The target is a putative dimeric alpha-beta barrel from leotiomyceta.

Target sequence: MAAQALKYTVTHYRKPEHTHEEFIKWIVDVHLPLAVPIFKRHGVIGYSLFVTPESLNTGLKEEMSKFRPTWEFADFDCFIEYTLADMGVIKKVMSDPDWPKAIEQQDDWVDMTKALLSVGYSTPYLLETGEVVNLSK

Starting nanobody, numbered sequentially along the chain: QVQLVESGGGLVQAGGSLRLSCGASGTTEDFYWQGWYRQASGKQRELVASINSEGVTTYADSVKGRFTISRDNAKNTVYLQMNSLKPEDTAVYYCKAYDMFGLLYLSYWGQGTQVTVSS

The predicted pose of the binder on its target:
Amino acid sequence: MAAQALKYTVTHYRKPEHTHEEFIKWIVDVHLPLAVPIFKRHGVIGYSLFVTPESLNTGLKEEMSKFRPTWEFADFDCFIEYTLADMGVIKKVMSDPDWPKAIEQQDDWVDMTKALLSVGYSTPYLLETGEVVNLSK
Amino acid sequence: QVQLVESGGGLVQAGGSLRLSCGASGTTEDFYWQGWYRQASGKQRELVASINSEGVTTYADSVKGRFTISRDNAKNTVYLQMNSLKPEDTAVYYCKAYDMFGLLYLSYWGQGTQVTVSS
Repeated sequence: MAAQALKYTVTHYRKPEHTHEEFIKWIVDVHLPLAVPIFKRHGVIGYSLFVTPESLNTGLKEEMSKFRPTWEFADFDCFIEYTLADMGVIKKVMSDPDWPKAIEQQDDWVDMTKALLSVGYSTPYLLETGEVVNLSK
Repeated sequence: QVQLVESGGGLVQAGGSLRLSCGASGTTEDFYWQGWYRQASGKQRELVASINSEGVTTYADSVKGRFTISRDNAKNTVYLQMNSLKPEDTAVYYCKAYDMFGLLYLSYWGQGTQVTVSS
């Protein structure tokens, strides 16, 4: 079997002076245009942004708390997933001479005191096409 | 606790030179990027120069060829040599360091040092 790519994930929280919508717009319109070329240059295989609007999170919490009063609910603004061949790619990105420019506004937008990180693998079993994969046999 | 302290600012005639220093104190690991930012009155803070732990440098176009960033790892100090100064270089200059942790970092700022270039 081919070697499975790693998923490296990071949650992001906005600074309180910004709205959720302003924060996501900054990521997409300002940060990513500078960062994505650097990701490509050093072999980041994939980057995806899972956006968690407050209204959806609040709705979920309201409905599920009726049944599970002890459950915790995520409150990050977005969840980033990198797809990497190995974790060494992260160091190459961070060492790129264009990287300081890509992150120069980060202190104005991101609450850097909060993050959850993980590293792992993602195996699909049901594709968006409806196809079932990696099961049986 | 990490603290960054800038020094070396002041008043200088156009065409002159200044050398800024940024010393770091507290319990730290090596910063992977350290640099200088400046903010002129009424303007946004902008990157001037940065250096990483491998010695890779980057400069704003407006200062290339006039400013040189360097570091002394033994003293945990970063320097900005500013030559051929122009009145438009007048600003508060801030030292910034990034503590490495994946693609997430904590950043630290100094209090700033004023550079004033008279014509």

All structures and outcomes described here are computed rather than measured.

## Candidate 1: M100->F

M100->F places an aromatic ring in the binder's CDR3. The starting design, the first baseline, has no reliable pose, so M100 has no assignable contacts. The mutation is predicted to reduce affinity. The variant also lacks a dependable pose, leaving the loss unexplained.

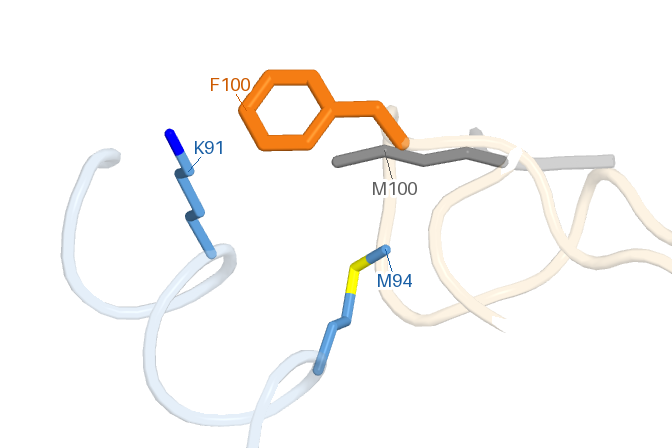
Binder M100->F near target K91 and M94, with the old side chain gray, the new one orange and target residues blue. Here and below, any dashes link polar atoms that lie close in one sampled model; only those that persist from model to model count as bonds in the text.

## Candidate 2: S107->Y

S107->Y enlarges a small CDR3 residue whose partners are likewise undefined. Judged against the baseline, the predicted hold is neither firmer nor looser. The pose remains uncertain, and serine stays.

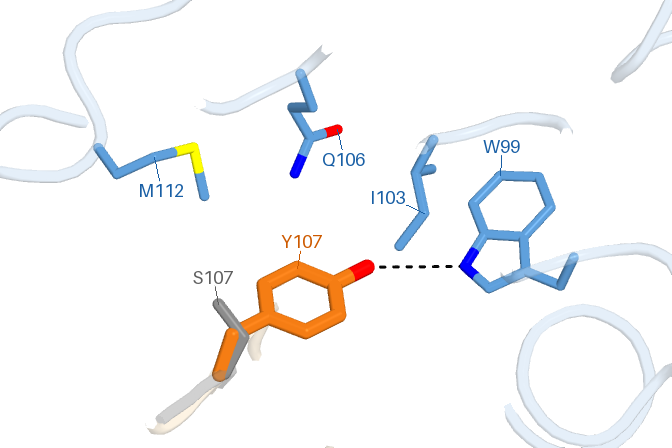
S107->Y near target W99, I103, Q106 and M112, with the old binder laid onto the new pose.

## Candidate 3: W33->Y

W33->Y shrinks an aromatic CDR1 residue, again without established contacts. With this mutation, binding is expected to weaken. Tyrosine may offer too little ring surface, but no trustworthy pose supports that inference.

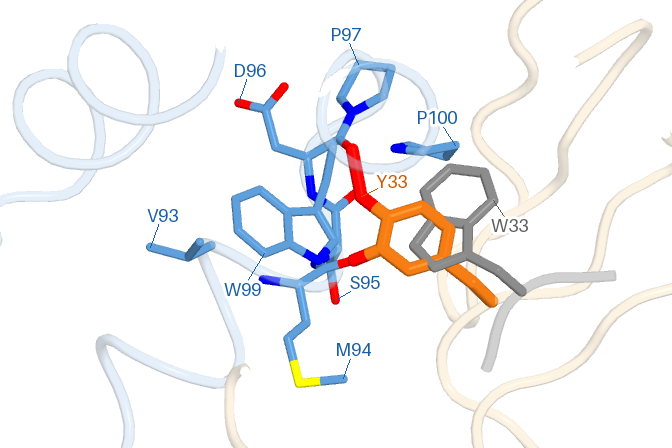
W33->Y near target M94, S95, P97 and P100.

## Candidate 4: L104->E

L104->E puts an acid in place of a CDR3 leucine with no defined partners. The binder is predicted to hold the target far more tightly, and this variant becomes the baseline. A credible pose emerges, with binder E104 against target strand residues V10 and L117. Its methylenes can cover these nonpolar groups, while the carboxylate may favor one orientation of the loop.

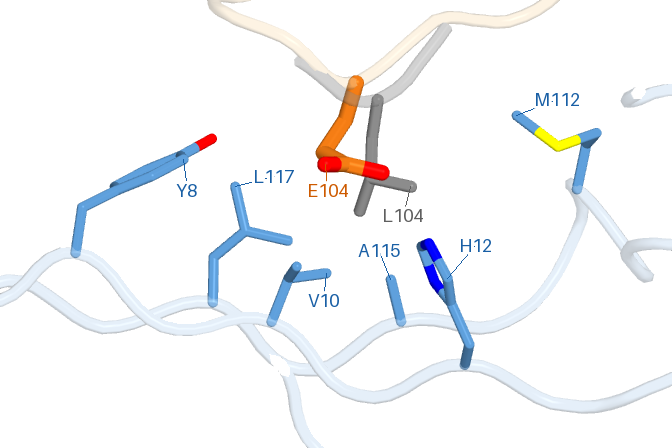
L104->E near target Y8, V10, H12 and L117.

## Candidate 5: M100->F

M100->F is applied to the new baseline, where binder M100 rests on target M94. Predicted affinity falls. Phenylalanine keeps that contact and reaches target W99 and I103, so lost packing does not explain the result. A rigid ring may fit less comfortably than flexible methionine.

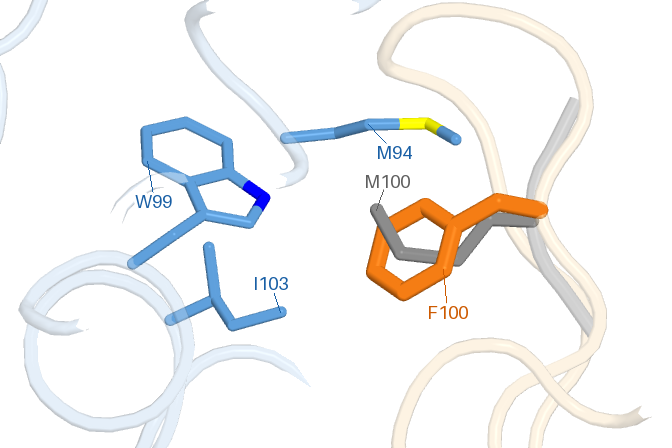
M100->F near target M94, W99 and I103.

## Candidate 6: Y98->T

Y98->T removes a CDR3 ring that lies against target I103. The mutation is predicted to enhance affinity and joins the baseline. Threonine makes no lasting target contact, but binder Q44 gains a hydrogen bond to target Q105, and binder L47 and W109 meet target E104 and D107, respectively. Binder M100 loosens from target M94, and binder Y105 loses its bond to the target I103 backbone. Removing the ring probably lets the framework settle closer.

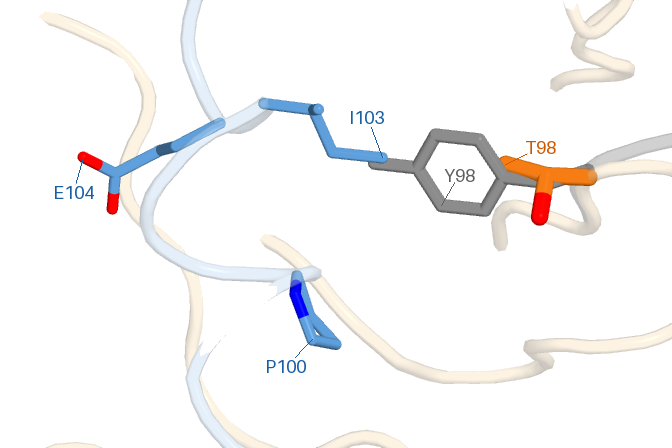
Y98->T near target P100, I103 and E104.

## Candidate 7: M100->F

M100->F is tested again, now that binder M100 only grazes target M94. The predicted hold is far looser than the baseline's. The ring packs against M94, while binder L103 gains a backbone hydrogen bond to target Y8 but leaves target W99. Phenylalanine may disturb the seating of the surrounding loop.

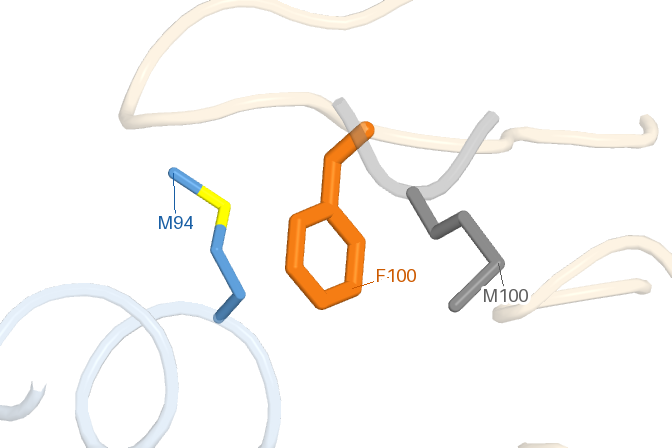
M100->F beside target M94.

## Candidate 8: W33->K

W33->K replaces an indole that hydrogen-bonds to the target M94 backbone and covers target S95, D96, P97 and P100. Binding is expected to weaken sharply. No reliable pose remains, probably because a flexible, charged chain cannot supply a flat face for the prolines.

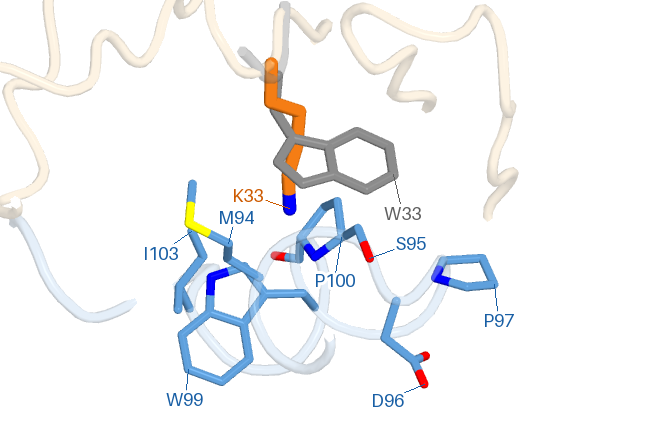
W33->K near target M94, S95, P97 and P100, with the variant laid onto the earlier design's pose.

## Candidate 9: W33->H

W33->H offers a smaller ring to the same M94-to-P100 stretch of the target. The binder is predicted to hold on far more loosely. Histidine bonds to the target M94 and D96 backbones, but no longer covers P97. Binder T58 also loses target P97 and P100, despite added CDR3 packing elsewhere. Together with the tyrosine and lysine results, this suggests that the indole's breadth matters beyond its hydrogen bond.

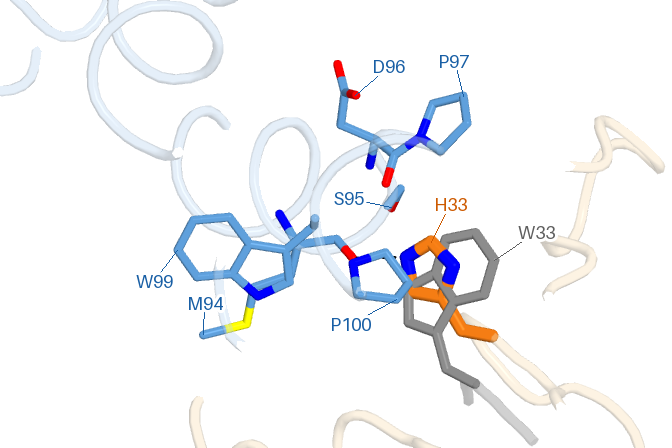
W33->H near target M94, S95, D96, P97 and P100.

## Candidate 10: Y105->I

Y105->I replaces a CDR3 ring that sits against target I103, Q106 and M112. Predicted affinity falls steeply. Isoleucine only brushes target M94, Q106 and M112, and the bond from binder Q44 to target Q105 disappears. The shorter, branched side chain apparently cannot span this patch.

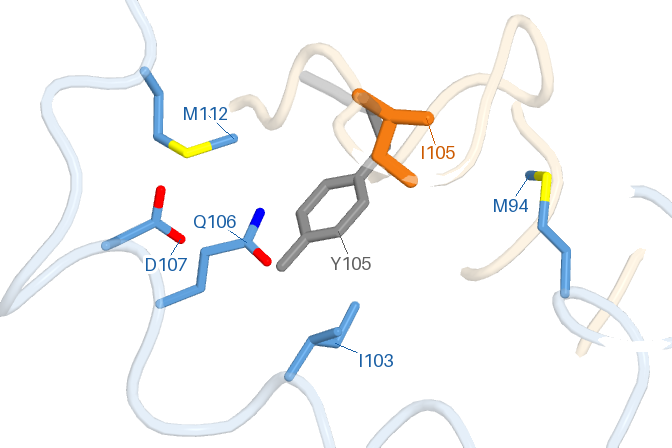
Y105->I near target M94, I103, Q106 and M112.

## Candidate 11: S50->I

S50->I enlarges a CDR2 serine that touches target P100. The mutation is predicted to reduce affinity greatly. Isoleucine still touches P100, and other binder residues gain contacts, including a bond from Y32 to target S95. However, binder L47 loses target P100 and E104, and binder Q44 loses target Q105. The extra bulk may lever the framework away from this helix.

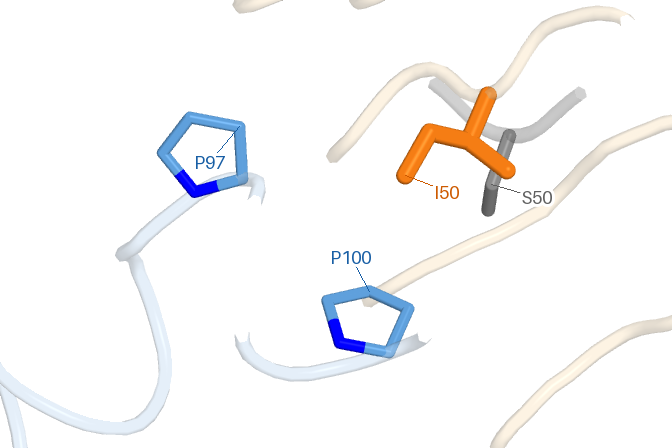
S50->I near target P97 and P100.

## Candidate 12: S107->G

S107->G removes a CDR3 hydroxyl that now hydrogen-bonds to target D107. Relative to the baseline, the predicted hold is looser. Glycine makes no persistent contact, and packing around target M94 shifts. The lost bond and added backbone freedom are plausible causes; the neutral tyrosine result predates a reliable pose and says little about this bond.

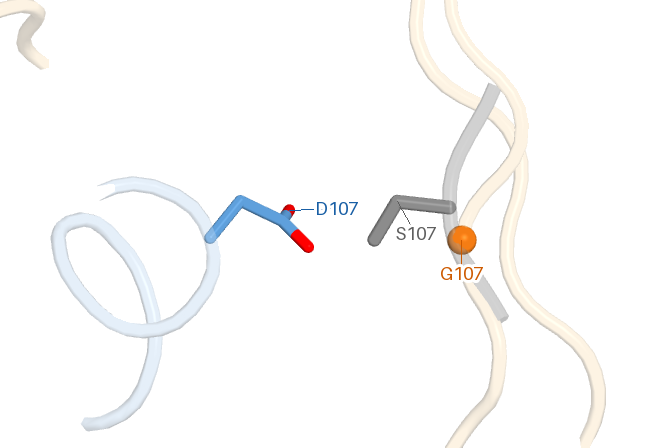
S107->G beside target D107.

## Candidate 13: E104->V

E104->V makes the CDR3 residue lying on target V10 and L117 nonpolar. Binding is expected to weaken. Valine keeps both contacts and CDR3 gains packing on target M94 and M112, but binder Q44 loses its bond to target Q105. Since leucine also fares worse than glutamate, the polar tip probably contributes something that packing alone cannot.

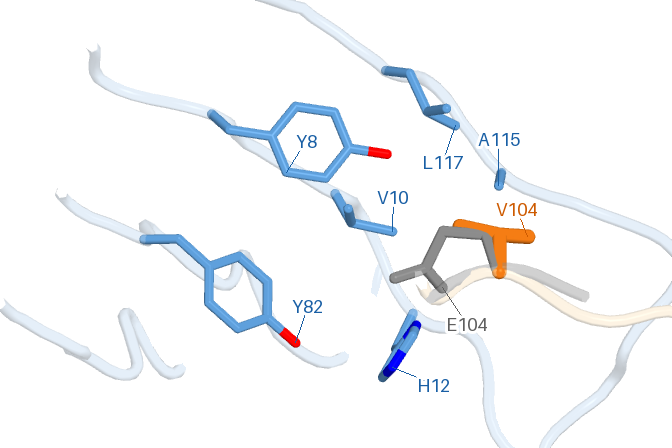
E104->V near target Y8, V10, H12 and L117.

## Candidate 14: D99->W

D99->W puts a large ring in place of a CDR3 aspartate that scarcely reaches target M94. The binder is predicted to hold the target much more loosely. The tryptophan finds no stable partner, and binder L103 trades packing on target Y82 and V93 for Y8. Aspartate may therefore help shape the loop.

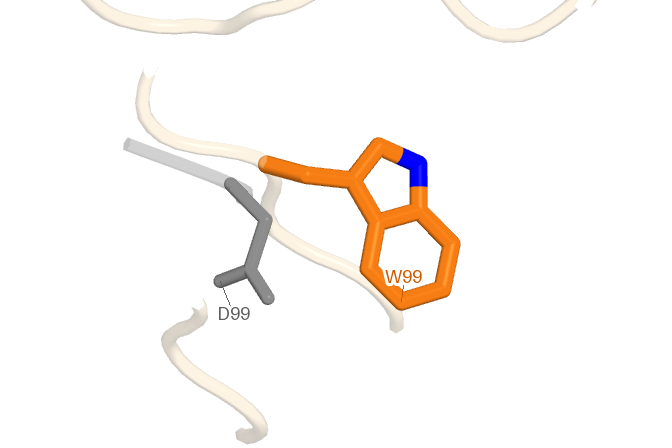
D99->W, with no target residue close enough to be drawn.

## Candidate 15: E54->F

E54->F removes a CDR2 acid that forms a salt bridge with target K91. Predicted affinity drops sharply. The pose becomes unreliable, suggesting that the charge pair helps orient the binder in this baseline.

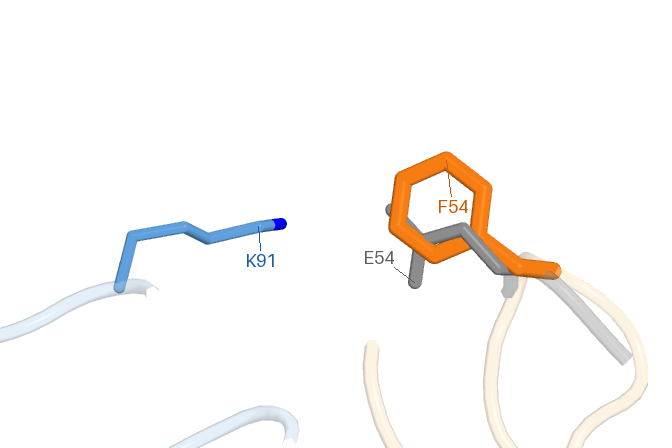
E54->F near target K91, with the variant laid onto the earlier design's pose.

## Candidate 16: T58->E

T58->E replaces a CDR2 threonine that bonds to the target P97 backbone and rests on P97 and P100. The mutation is predicted to be strongly affinity-reducing. No dependable pose survives, perhaps because a long, charged side chain suits neither the prolines nor the backbone carbonyl.

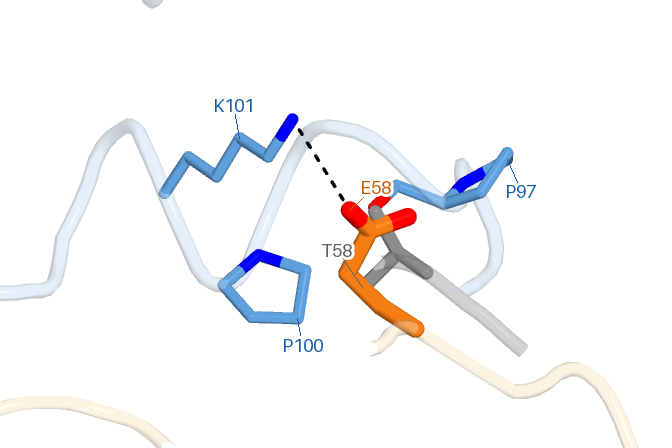
T58->E near target P97, P100 and K101.

## Candidate 17: T58->A

T58->A trims the same threonine, removing the hydroxyl that bonds to target P97. The predicted hold is firmer, and this variant becomes the baseline. Alanine touches only target P100. Binder Y37 gains a bond to the P100 backbone, and binder Q44 and M100 pack on target Q105 and K91, respectively, although binder Y32, W33 and L47 give up some packing. A small side chain seems to allow a closer fit that outweighs the lost bond.

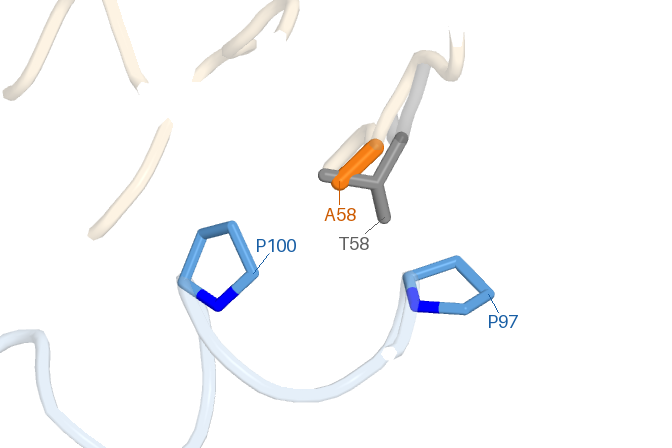
T58->A near target P97 and P100.

## Candidate 18: L103->M

L103->M alters a CDR3 leucine nestled among target Y8, Y82, I90, M94 and W99, with its backbone bonded to Y8. Binding is expected to weaken. Methionine reaches target F39 and V93 but loses Y8 and M94, including the backbone bond. Branched leucine probably seats the loop better in this hydrophobic pocket.

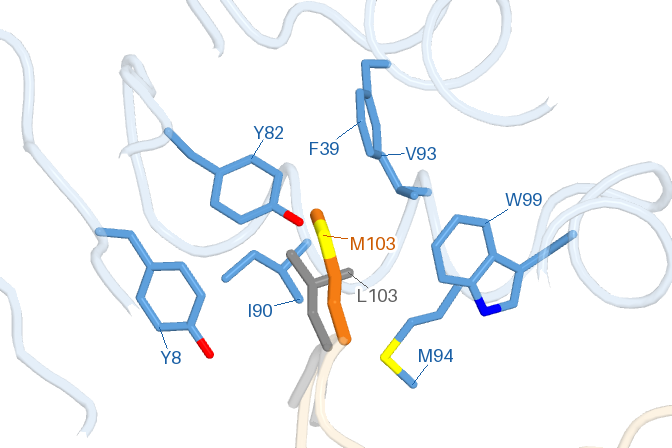
L103->M near target Y8, F39, Y82, I90, V93, M94 and W99.

## What the predictions favor

The best design is candidate 17, carrying L104->E, Y98->T and T58->A. It is predicted to bind far better than the starting design, with moderate confidence in the modelled interface.

Final sequence: QVQLVESGGGLVQAGGSLRLSCGASGTTEDFYWQGWYRQASGKQRELVASINSEGVTAYADSVKGRFTISRDNAKNTVYLQMNSLKPEDTAVYYCKATDMFGLEYLSYWGQGTQVTVSS

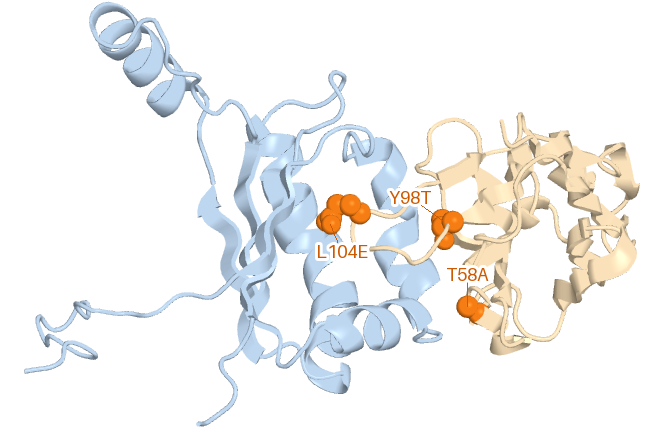
The whole final complex, with the target pale blue, the binder pale orange and side chains that differ from the start as orange spheres.

The predictions favor a CDR3 with leucine at 103 in the target's hydrophobic pocket and glutamate at 104, which in the final model bonds to target Y8 and lies against V10 and H12. Binder Y105 supplies a ring across target M94, I103 and M112. Target D107 draws polar partners: a salt bridge from binder K96 and hydrogen bonds from binder Y105, S107 and W109. Binder R45 pairs with target D108, though that pairing is untested by mutation.

Around target P97 and P100, the models prefer a broad indole at binder position 33 and small residues at 50 and 58. Threonine in place of tyrosine at 98 appears to help the framework approach. Binder D99 and E54 are worth keeping, although the E54 salt bridge is not evident in the final model.

The predictions disfavor smaller rings or lysine at binder position 33, bulk at 50, glutamate at 58, and aromatic replacements at 54, 99 or 100. They also disfavor methionine at 103, nonpolar residues at 104, isoleucine at 105 and glycine at 107.